# Mutating a minibinder against a bacterial DUF2185 protein

Our target is a bacterial DUF2185 domain-containing protein.

Target sequence: MHSHQFDHWPFADAHNTASFSTTKVVREHLPVLMVSHDADGAWQFLDASTDEPGEALLVCMACMYERDQSLEQIADLPLGWSAWRQEVGGTWERFENPPEDDDEDADSTD

Starting binder sequence: SNIERKNMIIVTAGGKDYFIEAEQEGRIVELYITNLDSKKRKREKLRVTIIGIDDPGDNALEKIARMGLPFFRLKKRLAR

Here is the predicted structure of the unmutated complex.
């Protein structure tokens, strides 16, 4: 899928850079309400269903920006940070990604 | 038989080592992820579908595995 990203491309990444999204966003057309800019440089674009993100899709960033140009508002999100909003058009809340060590012990059953 | 590319790597994230086996068939990449520092060493699967991106080749399979680990960890954290 293509667009006119070269006229206005707000991310430092190349427009054809691979990113993660989900079937909920891409196939079911749910809005992007959660974004992660992971420490390794990868971007994730997720819907509001943070406890059920759907099936993983690898898509180019241009395709995600074409779907929602308001993503420019968090294009400067630093590595290791996430952003969340209540709804499209709402204010993004930015936060550092949580420490990764504390969820390893949770694979035990209760 | 139907697997076109296969790779395996170890990735460190959050001070833990993960063994990741990546298998590609067409646009489908199956990642099999084992936390080598966990007691159970449960081998878990993450299916990744490639959409609108050119064939990544052998080096790209390793890149997909490395990108998939943060998504896998986020999904597990959200499921708690």
């Amino acid at each position: 899928m293509h667009s006119h990203q070269f006229d206005h491309w707000p991310f430092a990444d190349a427009h054809n850079t691979a990113s993660f999204s989900t079937t909920k966003v891409v196939r079911e057309h749910l809005p992007v309400l959660m974004v992660s800019h992971d420490a390794d440089g990868a971007w994730q674009f997720l819907d509001a269903s943070t406890d059920e993100p759907g099936e993983a899709l690898l898509v180019c960033m241009a395709c995600m920006y074409e779907r929602d140009q308001s993503l420019e508002q968090i294009a400067d999100l630093p590595l290791g940070w996430s952003a969340w909003r209540q709804e499209v058009g709402g204010t993004w809340e930015r936060f550092e990604n949580p420490p990764e060590d504390d969820d390893e012990d949770a694979d035990s059953t209760d | 038989s139907n697997i076109e590319r296969k790779n395996m790597i170890i990735v460190t994230a959050g001070g833990k080592d993960y063994f990741i086996e990546a298998e590609q068939e067409g646009r489908i990449v199956e990642l099999y992820i084992t936390n080598l520092d966990s007691k159970k060493r449960k081998r878990e699967k993450l299916r990744v579908t490639i959409i609108g991106i050119d064939d990544p080749g052998d080096n790209a399979l390793e890149k997909i595995a490395r990108m998939g680990l943060p998504f896998f960890r986020l999904k597990k954290r959200l499921a708690r």

Every structure and outcome here comes from computer prediction rather than measurement.

1. We begin in the binder's helix with I64->L. According to the structural model, this mutation decreases binding to the target. Both side chains rest against target L58, and binder Y18 even gains a hydrogen bond to target E100, so the contacts do not explain the loss. The starting design remains the running best.

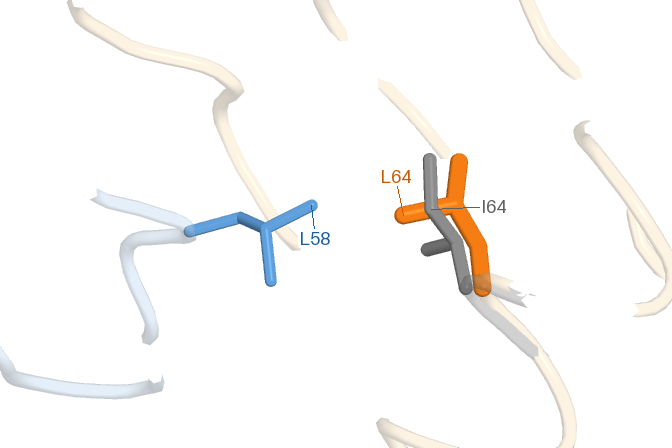
I64->L beside target L58, with the old side chain in gray, the new one in orange and the target in blue. Each close-up shows one of several predicted models, with close polar atoms joined by dashes; the text follows the consensus of the predictions, so the two can differ.

2. Combining F71->Y, K75->E and R77->P yields a binder that, compared to the running best, is predicted to grip the target far less firmly. Originally, binder F71 lies against target F20, T22, Q44 and A56, while binder K75 and R77 meet target P53 and P98, respectively. The variant cannot be placed reliably on the target. Proline lacks a backbone hydrogen bond donor and may disrupt the helix, but we cannot separate the three mutations.

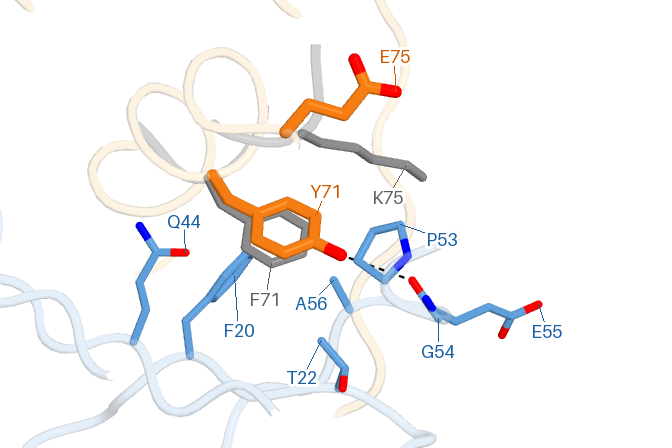
F71->Y and K75->E, with target residues including F20, T22, Q44 and P53.

3. Predicted binding with I50->W worsens sharply. This position lies in the binder strand that pairs with the target's backbone, and either side chain touches target L58. With tryptophan, however, binder I53, I64 and M67 lose their respective contacts with target A18, L58 and A42. The large ring probably props the surrounding surfaces apart.

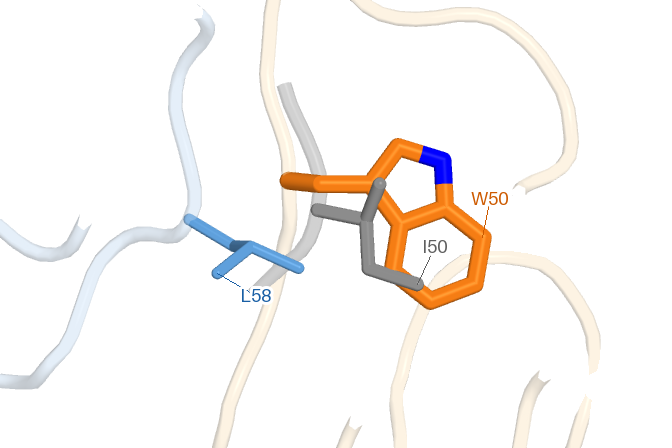
I50->W beside target L58.

4. The binder is altered by K16->F, N35->T and I53->L, and its modelled grip is thereby loosened. The new strand residues F16 and T35 both touch target D102, but the hydrogen bond from binder N35 to target E104 disappears. In a binder loop, L53 keeps target L58 and V59 and trades A18 for C60. Any of these changes could be responsible.

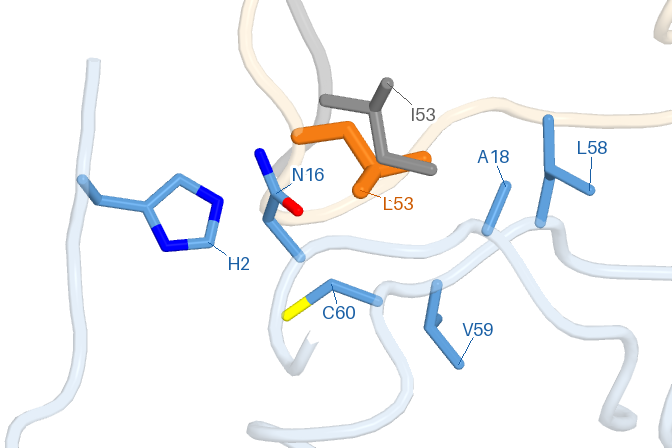
I53->L, with target residues including A18, L58, V59 and C60.

5. According to the structural model, K76->R leaves binding essentially unaffected. The lysine on the binder's helix has no consistent partner, while arginine reaches target D103 without forming a salt bridge. An extra contact need not bring a benefit, and the mutation is not carried forward.

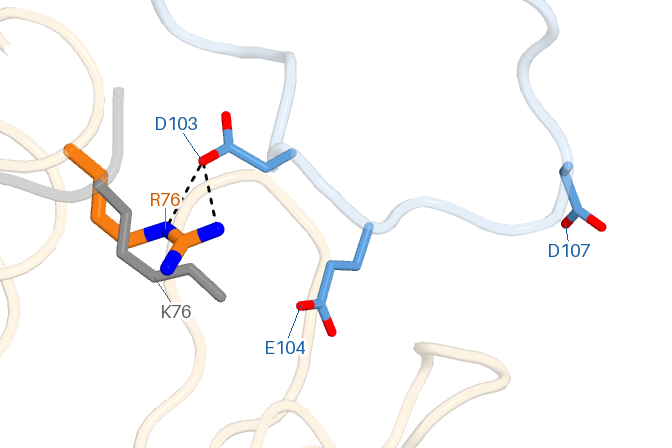
K76->R near target D103, E104 and D107.

6. R73->T yields a binder expected to grip the target less firmly than the running best. From the binder's helix, R73 makes a salt bridge with target E100 and a hydrogen bond to its backbone. Threonine still touches E100 and hydrogen bonds to it, but carries no charge. The missing attraction to this acidic stretch is a likely cause.

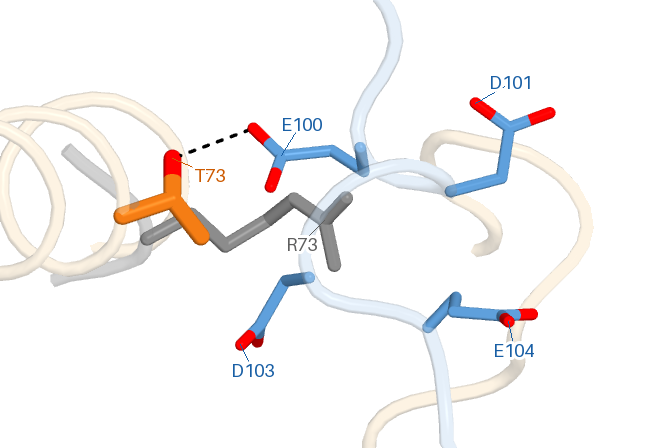
R73->T near target E100, D101, D103 and E104.

7. Computed binding with L78->H worsens. Near the end of the binder's helix, leucine only grazes target T50, and histidine finds no lasting partner. Binder M67 meanwhile gains a contact with target L58. These small changes offer no clear explanation.

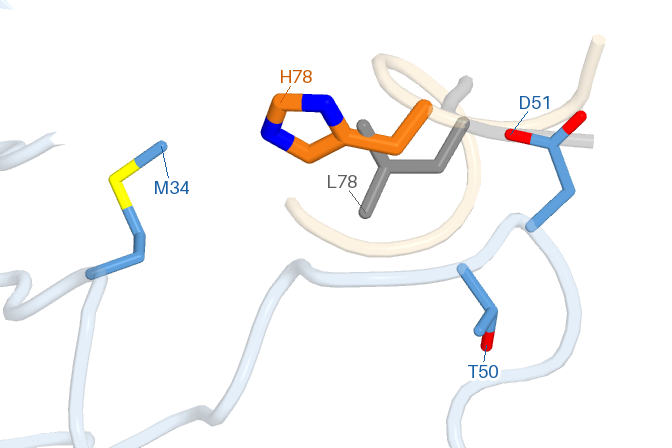
L78->H near target M34, T50 and D51.

8. The binder's helix is altered by R66->Q, F71->D and R77->P. Its predicted grip is thereby greatly loosened, and the model finds no trustworthy arrangement for the pair. Aspartate puts a charge where a ring covered target F20, proline again risks distorting the helix, and glutamine removes a positive charge near target D40. Each is a plausible cost.

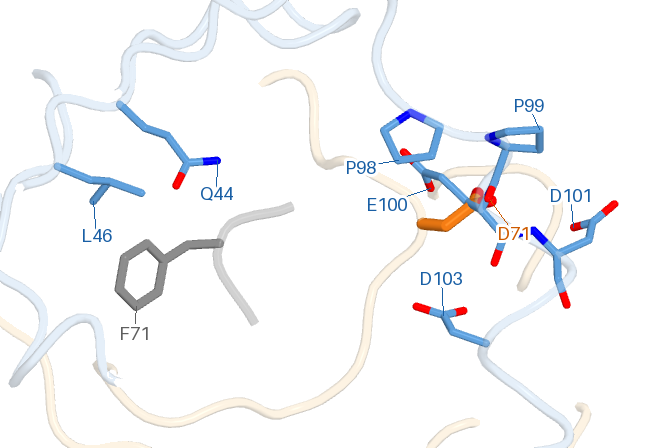
F71->D, with the variant laid onto the earlier design's pose, near target residues including Q44, L46 and E100.

9. According to the structural model, M67->Y decreases binding to the target. At this helix position, both residues contact target A18, F20 and A42, so the partners alone cannot tell us why. Perhaps a rigid ring fits this nonpolar patch less comfortably than flexible methionine.

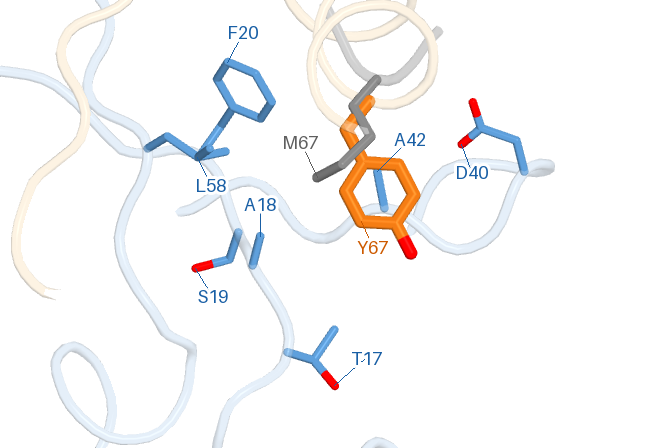
M67->Y, with target residues including A18, F20 and A42.

10. I51->L yields a binder predicted to grip the target about as firmly as the running best. This loop side chain moves from target L57 to V59, and binder I50 loses touch with target L58. The backbone hydrogen bond from position 51 to target L58 survives, which may explain the tolerance. The running best keeps isoleucine.

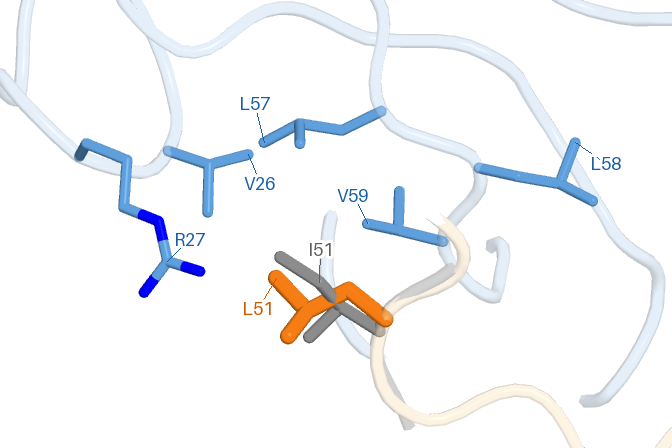
I51->L, with target residues including L57, L58 and V59.

11. Modelled binding with R66->I, F71->Y and L78->I worsens. Binder Y71 keeps the phenylalanine's partners and adds target L46, binder I78 settles against target T50, and position 66 still only brushes target D40. The added contacts do not account for a loss. Burying a hydroxyl or removing a positive charge might, but neither is tested alone here.

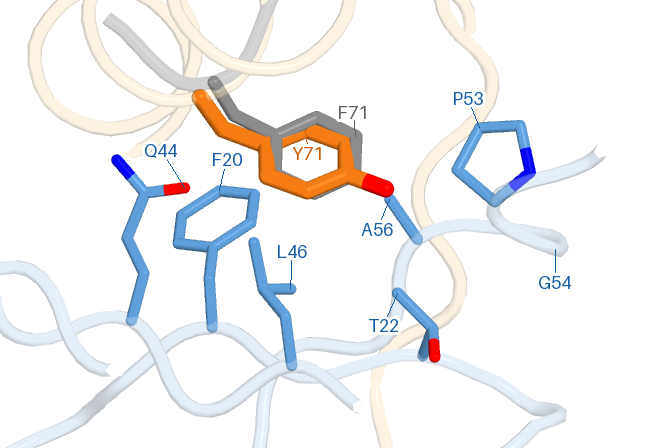
F71->Y, with target residues including F20, T22, Q44, L46 and A56.

12. The binder is altered by M67->V, and its computed grip is thereby loosened a great deal. Valine touches target F20 and L58 but gives up A18 and A42. Binder R47 gains a salt bridge to target E55 and a backbone hydrogen bond to target A56, without making up the difference. Short, branched valine probably underfills the patch, and it is also less suited to a helix.

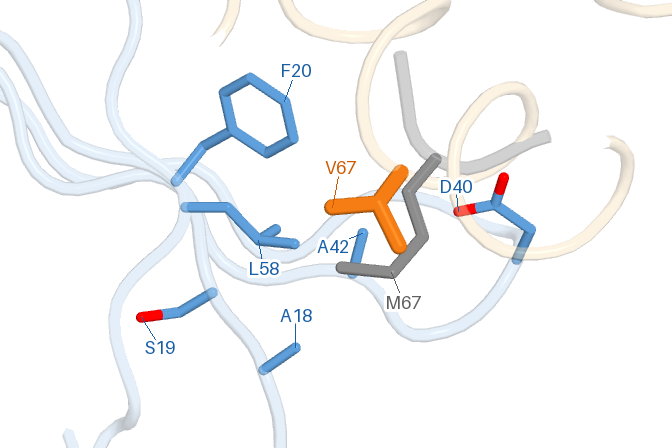
M67->V, with target residues including A18, F20, A42 and L58.

13. According to the structural model, P70->R greatly increases binding to the target. Proline touches only target D38, whereas arginine keeps that contact and forms a salt bridge with target D40. Binder L46 and R47 also engage the target loop around G54, although binder M67 and F71 lose target A18 and Q44, respectively. A positive charge suits the acidic D38 and D40 pair, and removing proline may also steady the helix. This design becomes the running best.

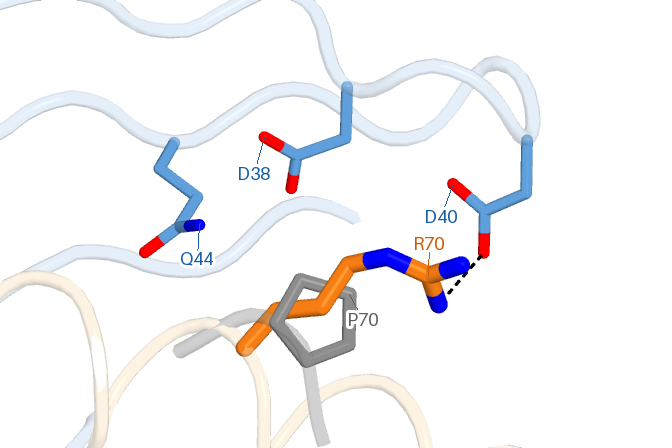
P70->R near target D38, D40 and Q44.

14. Adding A13->L, K16->E and D54->P yields a binder predicted to grip the target more firmly than the running best. Binder D54 hardly meets the target, but proline in this loop nestles against target A18, L58, V59 and C60, a surface suited to a nonpolar ring. The binder shifts, and its D55 forms backbone hydrogen bonds with target N16 and A18 as the contacts around target G54 fall away. Binder position 13 still only skims target E100, and position 16 loses a salt bridge to target D102. No single mutation can take the credit, and all three join P70->R in the running best.

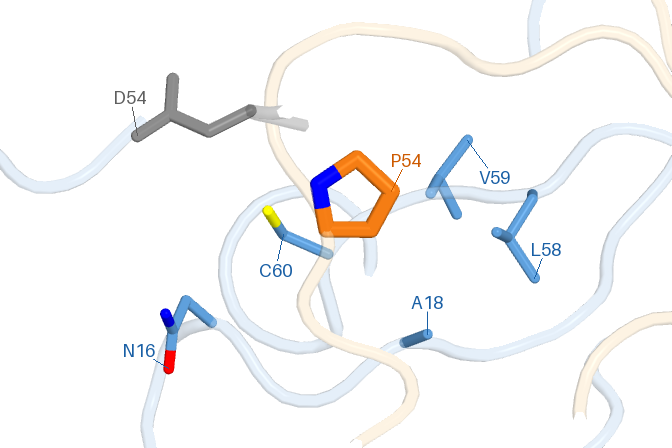
D54->P, with the old binder laid onto the new pose, near target N16, A18, L58, V59 and C60.

15. Predicted binding with R66->Q worsens sharply. Binder R66 has no stable target contact and glutamine merely grazes target D40, so the local contacts do not explain it. The binder repositions: its G14 loses a backbone hydrogen bond to target E100 and its P54 leaves target A18, while its I53 moves in. Arginine may help indirectly, perhaps through its charge near an acidic target.

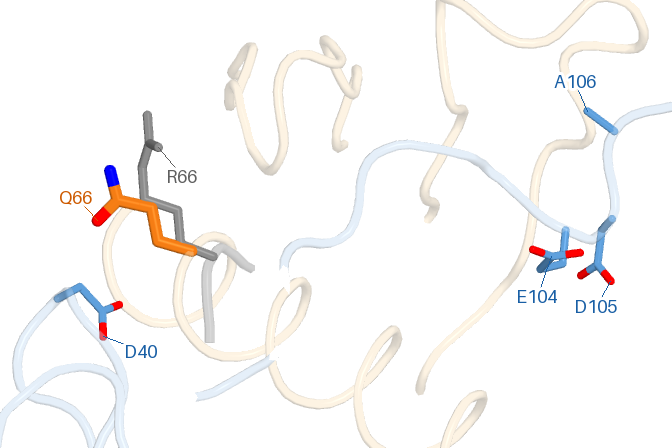
R66->Q near target D40, E104, D105 and A106.

16. The binder is altered by D55->N, M67->R and R80->Q, and its expected grip stays much as it was. Binder R67 keeps target F20 and A42, gives up A18, S19 and L58, and gains a salt bridge with target D40 and a hydrogen bond to its backbone. Binder N55 keeps the backbone bond to target N16 but not A18, and binder P54 loses packing. Position 80 has no regular partner either way. Gains and losses seem to cancel, and the running best is unchanged.

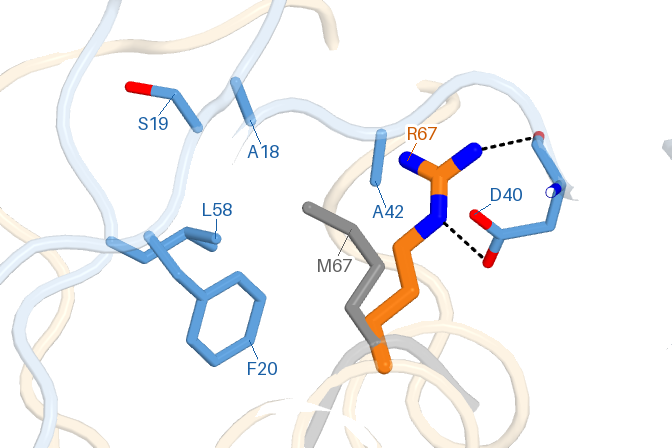
M67->R, with target residues including F20, D40 and A42.

17. According to the structural model, R66->K, F71->W and R77->V together greatly decrease binding. Binder K66 gains a salt bridge to target D102 and binder W71 adds target P53, while position 77 lets go of target P98. The binder also moves, breaking its G14 bond to target E100 and drawing its P54 away from target A18 and L58. That rearrangement may outweigh the gains, though we cannot assign it to one mutation.

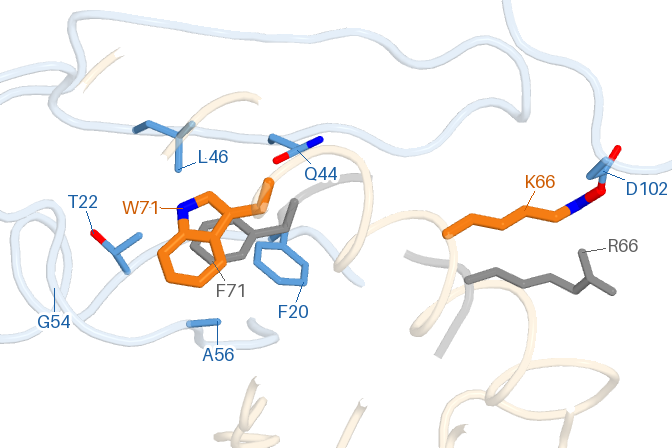
F71->W and R66->K, with target residues including F20, T22, L46 and D102.

18. M67->R alone yields a binder predicted to grip the target about as firmly as the running best. Arginine again keeps target F20 and A42 and pairs with target D40, while the binder shifts and its P54 loses packing. Given the tyrosine and valine results, position 67 appears to prefer a long, flexible side chain. Methionine stays.

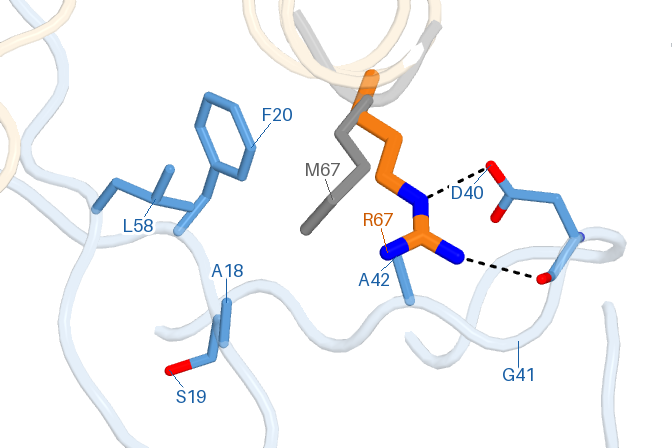
M67->R alone, with target residues including F20, D40, G41 and A42.

The best design overall comes from trial 14. It carries A13->L, K16->E, D54->P and P70->R, and is predicted to bind far better than the starting design, with a confidently modelled interface.

Final binder sequence: SNIERKNMIIVTLGGEDYFIEAEQEGRIVELYITNLDSKKRKREKLRVTIIGIPDPGDNALEKIARMGLRFFRLKKRLAR

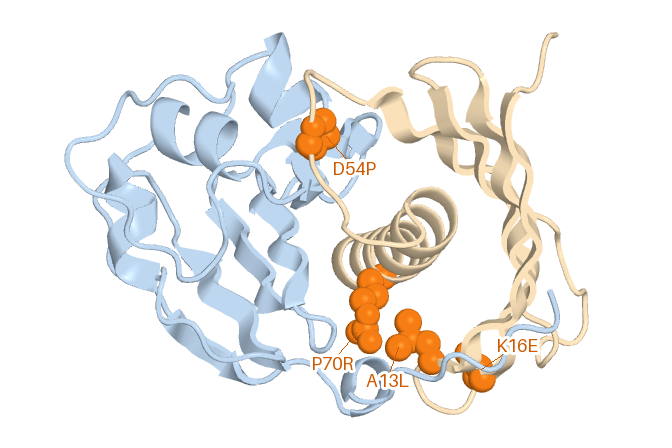
The whole final complex, with the target in pale blue, the binder in pale orange and the side chains that differ from the start as orange spheres.

So what does this target want from a binder? The predictions favor a segment at binder positions 48 to 51 that pairs with the backbone of target A56 and L58, with moderately sized nonpolar side chains at 48, 50 and 51. In the following loop, they favor P54 against the target's nonpolar surface and backbone bonds from position 55, although proline is tested only alongside other mutations.

On the binder's helix, they favor isoleucine at 64, a long, flexible side chain at 67, and keeping phenylalanine at 71 over target F20. Arginine at 70, facing target D38 and D40, gives the clearest single gain in predicted binding. Binder R66, R73 and L78 are also worth keeping, even without firm contacts in the final model.

The predictions argue against tryptophan at 50, valine or tyrosine at 67, and combinations that replace binder F71 or put proline into the helix. They favor a snug nonpolar center, with arginines nearby to complement the target's acidic residues.